Editing a minibinder against a DUF465 protein

The target, a DUF465 domain-containing protein from Rhodobacterales: MTTTRMTKGNSASVQARIAALRTRHADLEAQIDNEHGRPLPSAGRLRALKARKLMLKDEMAYYDGVLRTLANLDSDSSRGAA

The starting binder, 75 residues long: MSEKEELKEELRDPIKPLIQDIKGLIDKLAYIKSGAEKGEGPSKKEEAIIKILEGMIAHDLRIIRKIKKQMEELQ

Backbone model:
């Protein structure tokens, strides 16, 4: 009962985290595009923005794996609890 | 503000949400553990959830360390 509620709450929390990461990733893409369009783009800024974008991709992949683990726990609990 | 200082600020920006996420995860752990206050310990499913939450905290801490290292490289 409490455990089932915690699993669903944790999945929602992880999904919200992924959505926030996706928003940051899109913001970084916009910043990279904006820098590219400048008369004198900064190579240093572009490198830093692209490195952060890759870090966000790694974060999203990690939390996607967490969602799968939580889904497996919920599925096992549903089968076993019957 | 110089371009280098602007980049440092942008790198620092995700640290605050990560710390907030860690605090929320710690609160969730405390809630689950308070349910086990009778000395029986957590159930198998609660143990699995605890390990997941602890892993998320460790992962967020690793991200913060990577960001701080990247900021040091801009010094």
């Amino acid at each position: 009962m409490t455990t089932t509620r915690m699993t669903k709450g944790n999945s929602a929390s992880v999904q919200a985290r992924i959505a926030a990461l996706r928003t940051r990733h899109a913001d970084l893409e916009a910043q990279i595009d904006n820098e590219h369009g400048r008369p004198l783009p900064s190579a240093g800024r572009l490198r830093a923005l692209k490195a952060r974008k890759l870090m966000l991709k790694d974060e999203m992949a990690y939390y996607d794996g967490v969602l799968r683990t939580l889904a497996n726990l919920d599925s096992d609990s549903s089968r076993g609890a019957a | 503000m110089s371009e280098k200082e602007e980049l440092k600020e942008e790198l620092r920006d995700p640290i605050k949400p990560l710390i907030q996420d860690i605090k929320g995860l710690i609160d969730k752990l405390a809630y689950i553990k308070s349910g086990a206050e009778k000395g029986e310990g957590p159930s198998k499913k609660e143990e699995a959830i605890i390990k997941i939450l602890e892993g998320m905290i460790a992962h967020d801490l690793r991200i913060i360390r990577k960001i701080k290292k990247q900021m040091e490289e801009l010094q």

The site is largely helical. The binder's first helix runs past target arginines R17, R24, R45 and R52, while its second meets target M55, E59, Y62 and Y63 and a mostly nonpolar stretch from V66 to L73.

All structures and binding effects here are computed predictions, not experimental findings. Each candidate is made from, and compared with, the best design so far, called the baseline.

Problem: Is the D21G candidate predicted to bind less or more avidly than the baseline?

Solution: About equally. In the first helix, binder D21 rests against target R17, which glycine hardly reaches. The aspartate seems to contribute little despite its complementary charge. The baseline stays.

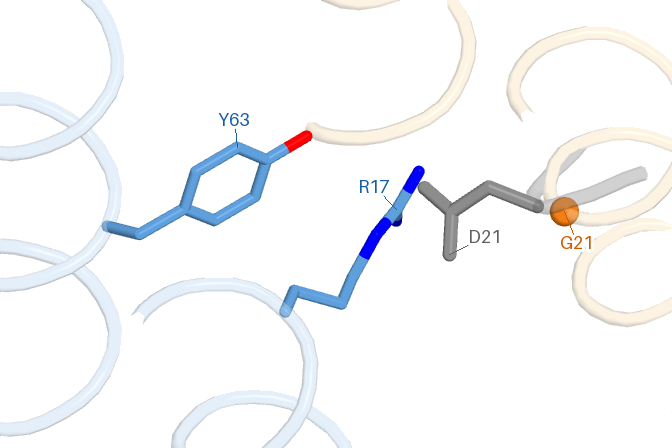
D21G near target R17 and Y63, with the old side chain in gray, the new in orange and target residues in blue. The close-ups each come from a single predicted structure, whose polar contacts are dashed; only those that persist from model to model count as bonds in the text.

Problem: After P14I, is the binder expected to attach better?

Solution: No, about as before. Binder P14, in the first helix, only grazes target R24 and R52. Isoleucine packs against R52, but other contacts shift, and binder D13 loses its salt bridge to target R24. Gains and losses may cancel, and the edit is dropped.

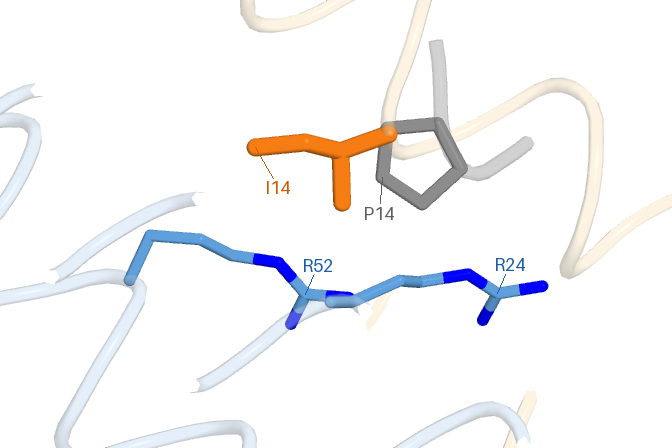
P14I beside target R24 and R52.

Problem: What is the predicted verdict on L18Q/D60Y?

Solution: Detrimental. In the baseline, binder L18 brushes target R17, and D60, on the binder's second helix, hydrogen-bonds to target Y63. The candidate cannot be placed reliably on the target, so there are no new contacts to explain the result. Neither edit can be blamed alone, and neither is kept.

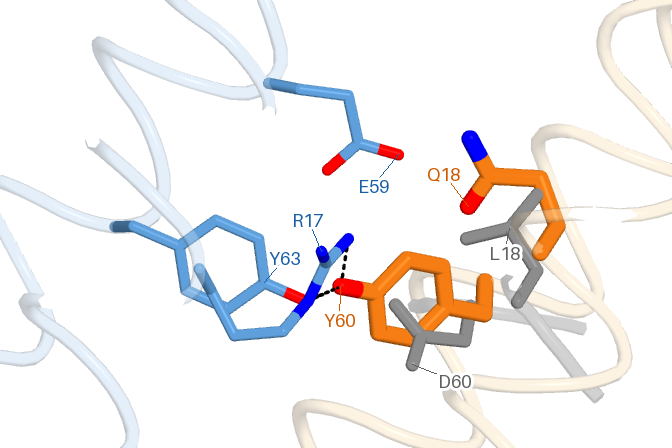
L18Q/D60Y with target R17, E59 and Y63.

Problem: If the D21I candidate were built, would it be expected to beat the baseline?

Solution: Most likely, yes. Like the aspartate, isoleucine lies against target R17, although binder E10 loses a backbone hydrogen bond to target R52. Since removing the charge with glycine made little difference, the gain plausibly comes from nonpolar packing along the arginine's hydrocarbon stem. D21I enters the baseline.

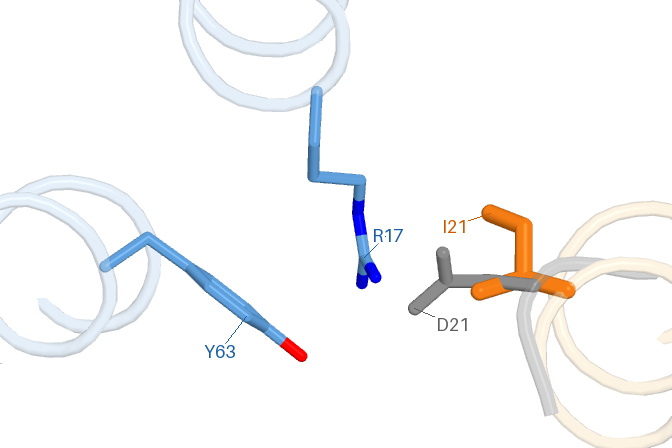
D21I near target R17 and Y63.

Problem: Briefly, what does I52M/L53H do to modelled binding?

Solution: It impairs it. In the second helix, methionine keeps the isoleucine's contacts with target T69 and L70 and adds V66. Histidine, like the leucine before it, scarcely meets target N10. These contacts do not explain the loss, though a flexible methionine or a polar histidine might unsettle the binder's own packing. Both are discarded.

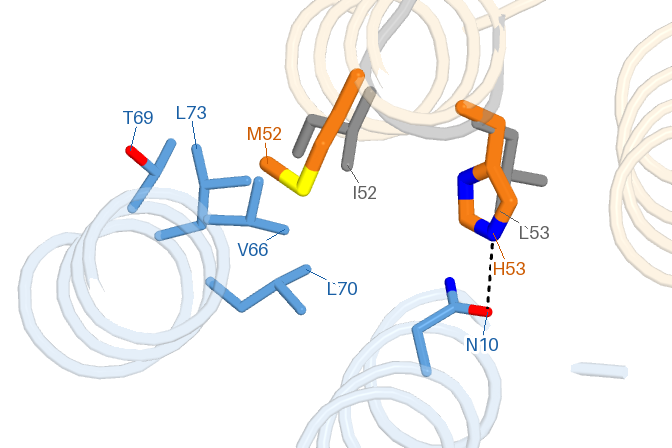
I52M/L53H with target N10, V66, T69, L70 and L73.

Problem: With L18M/I52V, is predicted binding tightened or loosened?

Solution: Seemingly neither. Binder M18 loses the leucine's faint contact with target R17, and the shorter V52 only skims target V66, T69 and L70. Lighter packing on this patch appears tolerable in this pair, but the baseline is unchanged.

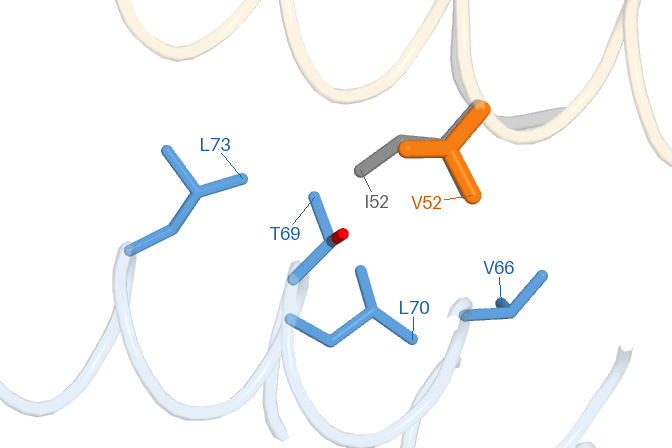
I52V facing target V66, T69, L70 and L73.

Problem: Does the P14Q/E46N candidate bind less or more avidly in the prediction?

Solution: About equally avidly. Binder Q14 leans on target R52 and hydrogen-bonds to it. In the second helix, N46 trades the glutamate's packing against target M6 for a hydrogen bond to target T3, and binder I49 also leaves M6. The new bonds may merely offset the lost packing, and neither edit is retained.

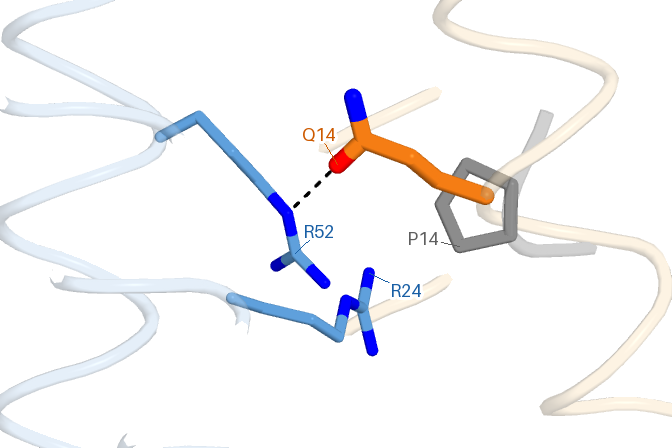
P14Q beside target R24 and R52.

Problem: After P14D, does the modelled binder attach better than before?

Solution: Yes, it attaches better. Where proline made only glancing contact, aspartate forms salt bridges with target R24 and R52 and packs against the latter. Binder K28 also gains a hydrogen bond to target S13. Isoleucine and glutamine reached R52 without evident benefit, which suggests that a negative charge engaging both arginines is what matters. P14D is carried forward.

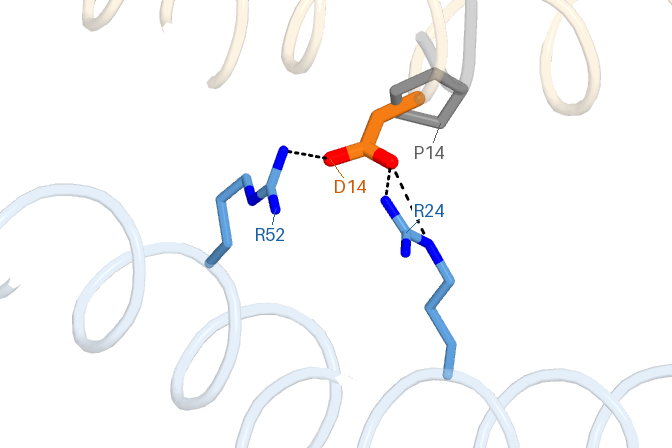
P14D beside target R24 and R52.

Problem: What is the computed verdict on I67K?

Solution: Severely detrimental. Binder I67, in the second helix, lightly touches target M55. With lysine, the binder sits differently on the target, and K67 lies near the likewise positive target R17. A charge may be unwelcome in the original nonpolar setting, though the rearrangement makes the cause uncertain. Isoleucine stays.

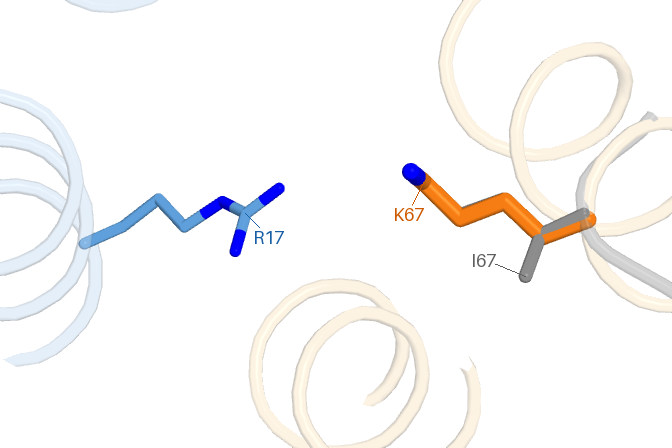
I67K near target R17, with the old binder overlaid on the new pose.

Problem: Would a D14Y/L18Q candidate be predicted to outdo the baseline?

Solution: Probably not; it would fall short. Tyrosine hydrogen-bonds to target E59 but gives up the salt bridges to target R24 and R52. Binder Q18, like leucine, stays at the fringe of target R17 and E59. The lost bridges are a likely cause, but L18Q was also in an earlier losing pair and may contribute. The baseline holds.

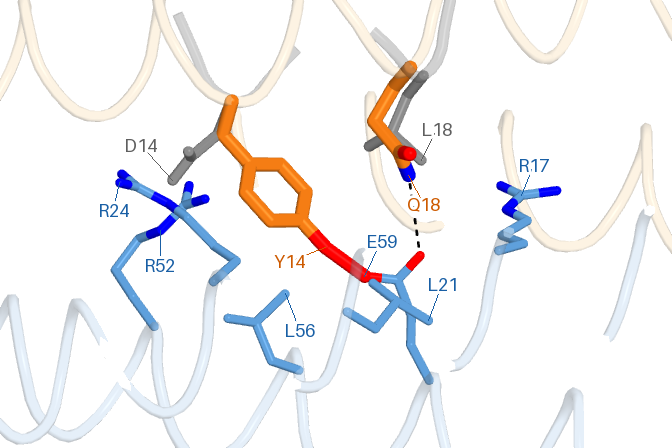
D14Y/L18Q with target R17, R24, R52 and E59.

Problem: In short, how does L18Y/K66N affect predicted binding?

Solution: It has no clear effect. Binder Y18 goes beyond the leucine's light contacts, hydrogen-bonding to target R52 and E59 and packing against E59. Binder N66 rests on target M55 as lysine did. Extra hydrogen bonds need not help, perhaps because polar groups must shed water to form them. The pair is set aside.

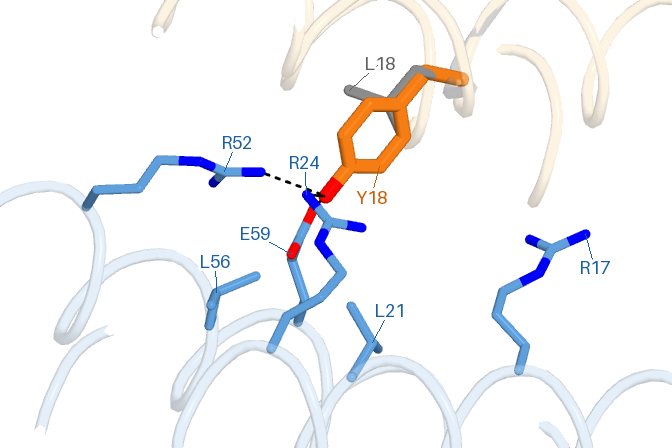
L18Y with target R17, R24, R52 and E59.

Problem: Does E10I tighten or loosen modelled binding?

Solution: Neither, by the look of it. This first-helix position exchanges salt bridges with target R45 and R52 for packing against target L49 and a backbone hydrogen bond to target R24. The trade appears even, and the binder keeps E10.

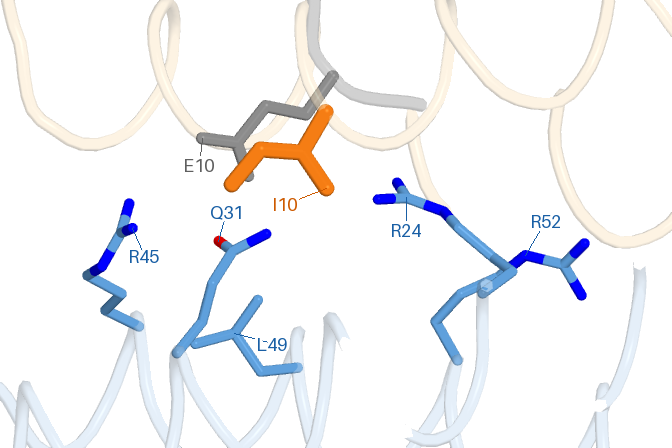
E10I among target R24, Q31, R45, L49 and R52.

Problem: Should we expect the K4T/H59Q candidate to bind less or more avidly?

Solution: More avidly, by prediction. Binder position 4 has no lasting target contact before or after. Binder Q59 keeps the histidine's packing against target Y62 but not against target E59. Meanwhile, binder E10 moves a salt bridge from target R45 to R24, and binder K28 loses its bond to target S13. The contacts offer no clear explanation, and neither edit can take sole credit. Both join the baseline.

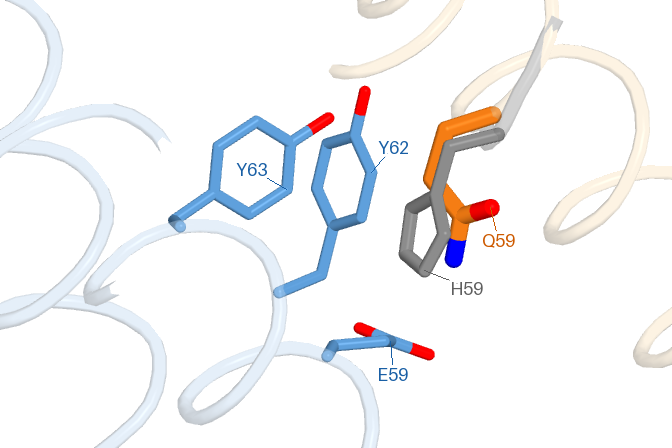
H59Q beside target E59, Y62 and Y63.

Problem: After I63V/Q70L, is the binder predicted to attach better?

Solution: Yes, it is. Binder V63 rests on target E59 as isoleucine did. Late in the second helix, leucine replaces the glutamine's hydrogen bond to the backbone of target A48 with packing across target A48, A51, R52 and M55. Binder L74 also settles on target A48, and binder Q59 on target Y63. Covering the largely nonpolar patch around A48 is a plausible source of the gain, though the edits are not tested separately. Both are kept.

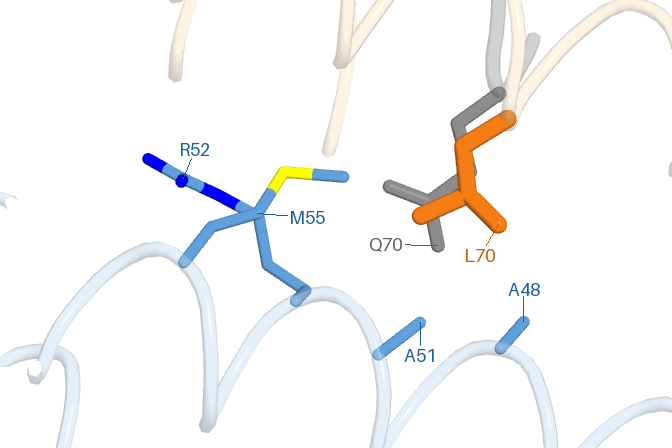
Q70L facing target A48, A51, R52 and M55.

Problem: What verdict does the prediction give on L18D?

Solution: Detrimental. Aspartate turns the leucine's slight contact with target R17 into a salt bridge, but also sits near the negative target E59, and binder Q59 loses its packing against target Y63. Repulsion and the loss of a nonpolar side chain may outweigh the bridge. Leucine remains.

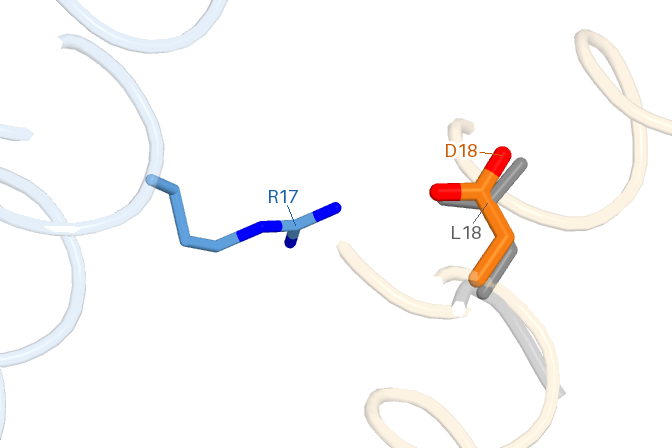
L18D beside target R17.

Problem: With L53F, is computed binding tightened or loosened?

Solution: Seemingly neither. Phenylalanine presses against target N10, which leucine hardly reached, and binder M56 gains a backbone hydrogen bond to target Y62. A ring may gain little from so small and polar a partner. The edit is not adopted.

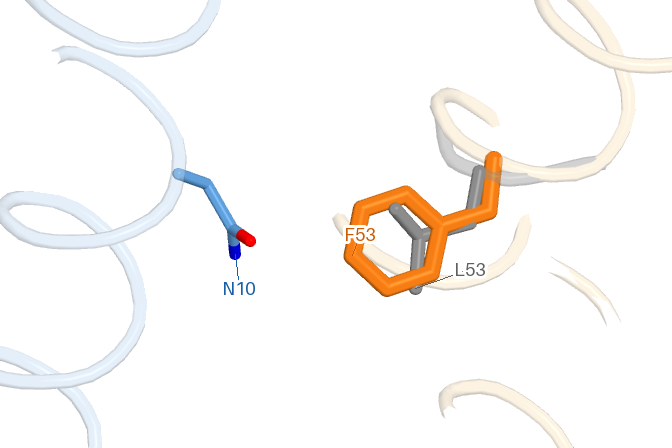
L53F beside target N10.

The best design carries K4T/P14D/D21I/H59Q/I63V/Q70L. Its interface is modelled with confidence, and it is predicted to be a far better binder than the start.

Its sequence: MSETEELKEELRDDIKPLIQIIKGLIDKLAYIKSGAEKGEGPSKKEEAIIKILEGMIAQDLRVIRKIKKLMEELQ

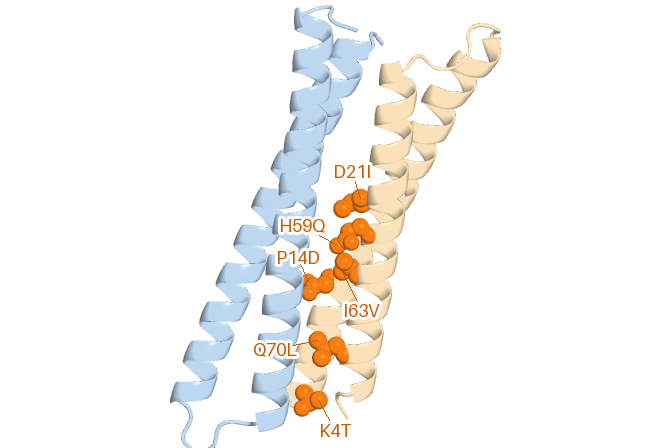
The final complex, with the target pale blue, the binder pale orange and side chains that differ from the start as orange spheres.

On the binder's first helix, the predictions favor an aspartate at 14 to bridge target R24 and R52, and a nonpolar side chain such as isoleucine at 21 against target R17. Each is supported by a single edit. On the second helix, they favor leucine at 70 over target A48, A51, R52 and M55, valine at 63 against target E59, and glutamine at 59 beside target Y62 and Y63, though this evidence comes from paired edits. Binder I52 and M56 supply further nonpolar packing, and binder D60 pairs with target R17 and Y63.

The predictions argue against lysine at binder position 67 and aspartate at 18 and, as pairs, against L18Q/D60Y, I52M/L53H and D14Y/L18Q. Added contacts alone often bring no predicted gain. This target appears to suit a negative charge where its arginines converge, clear of its own E59, and nonpolar side chains where it exposes hydrocarbon surface.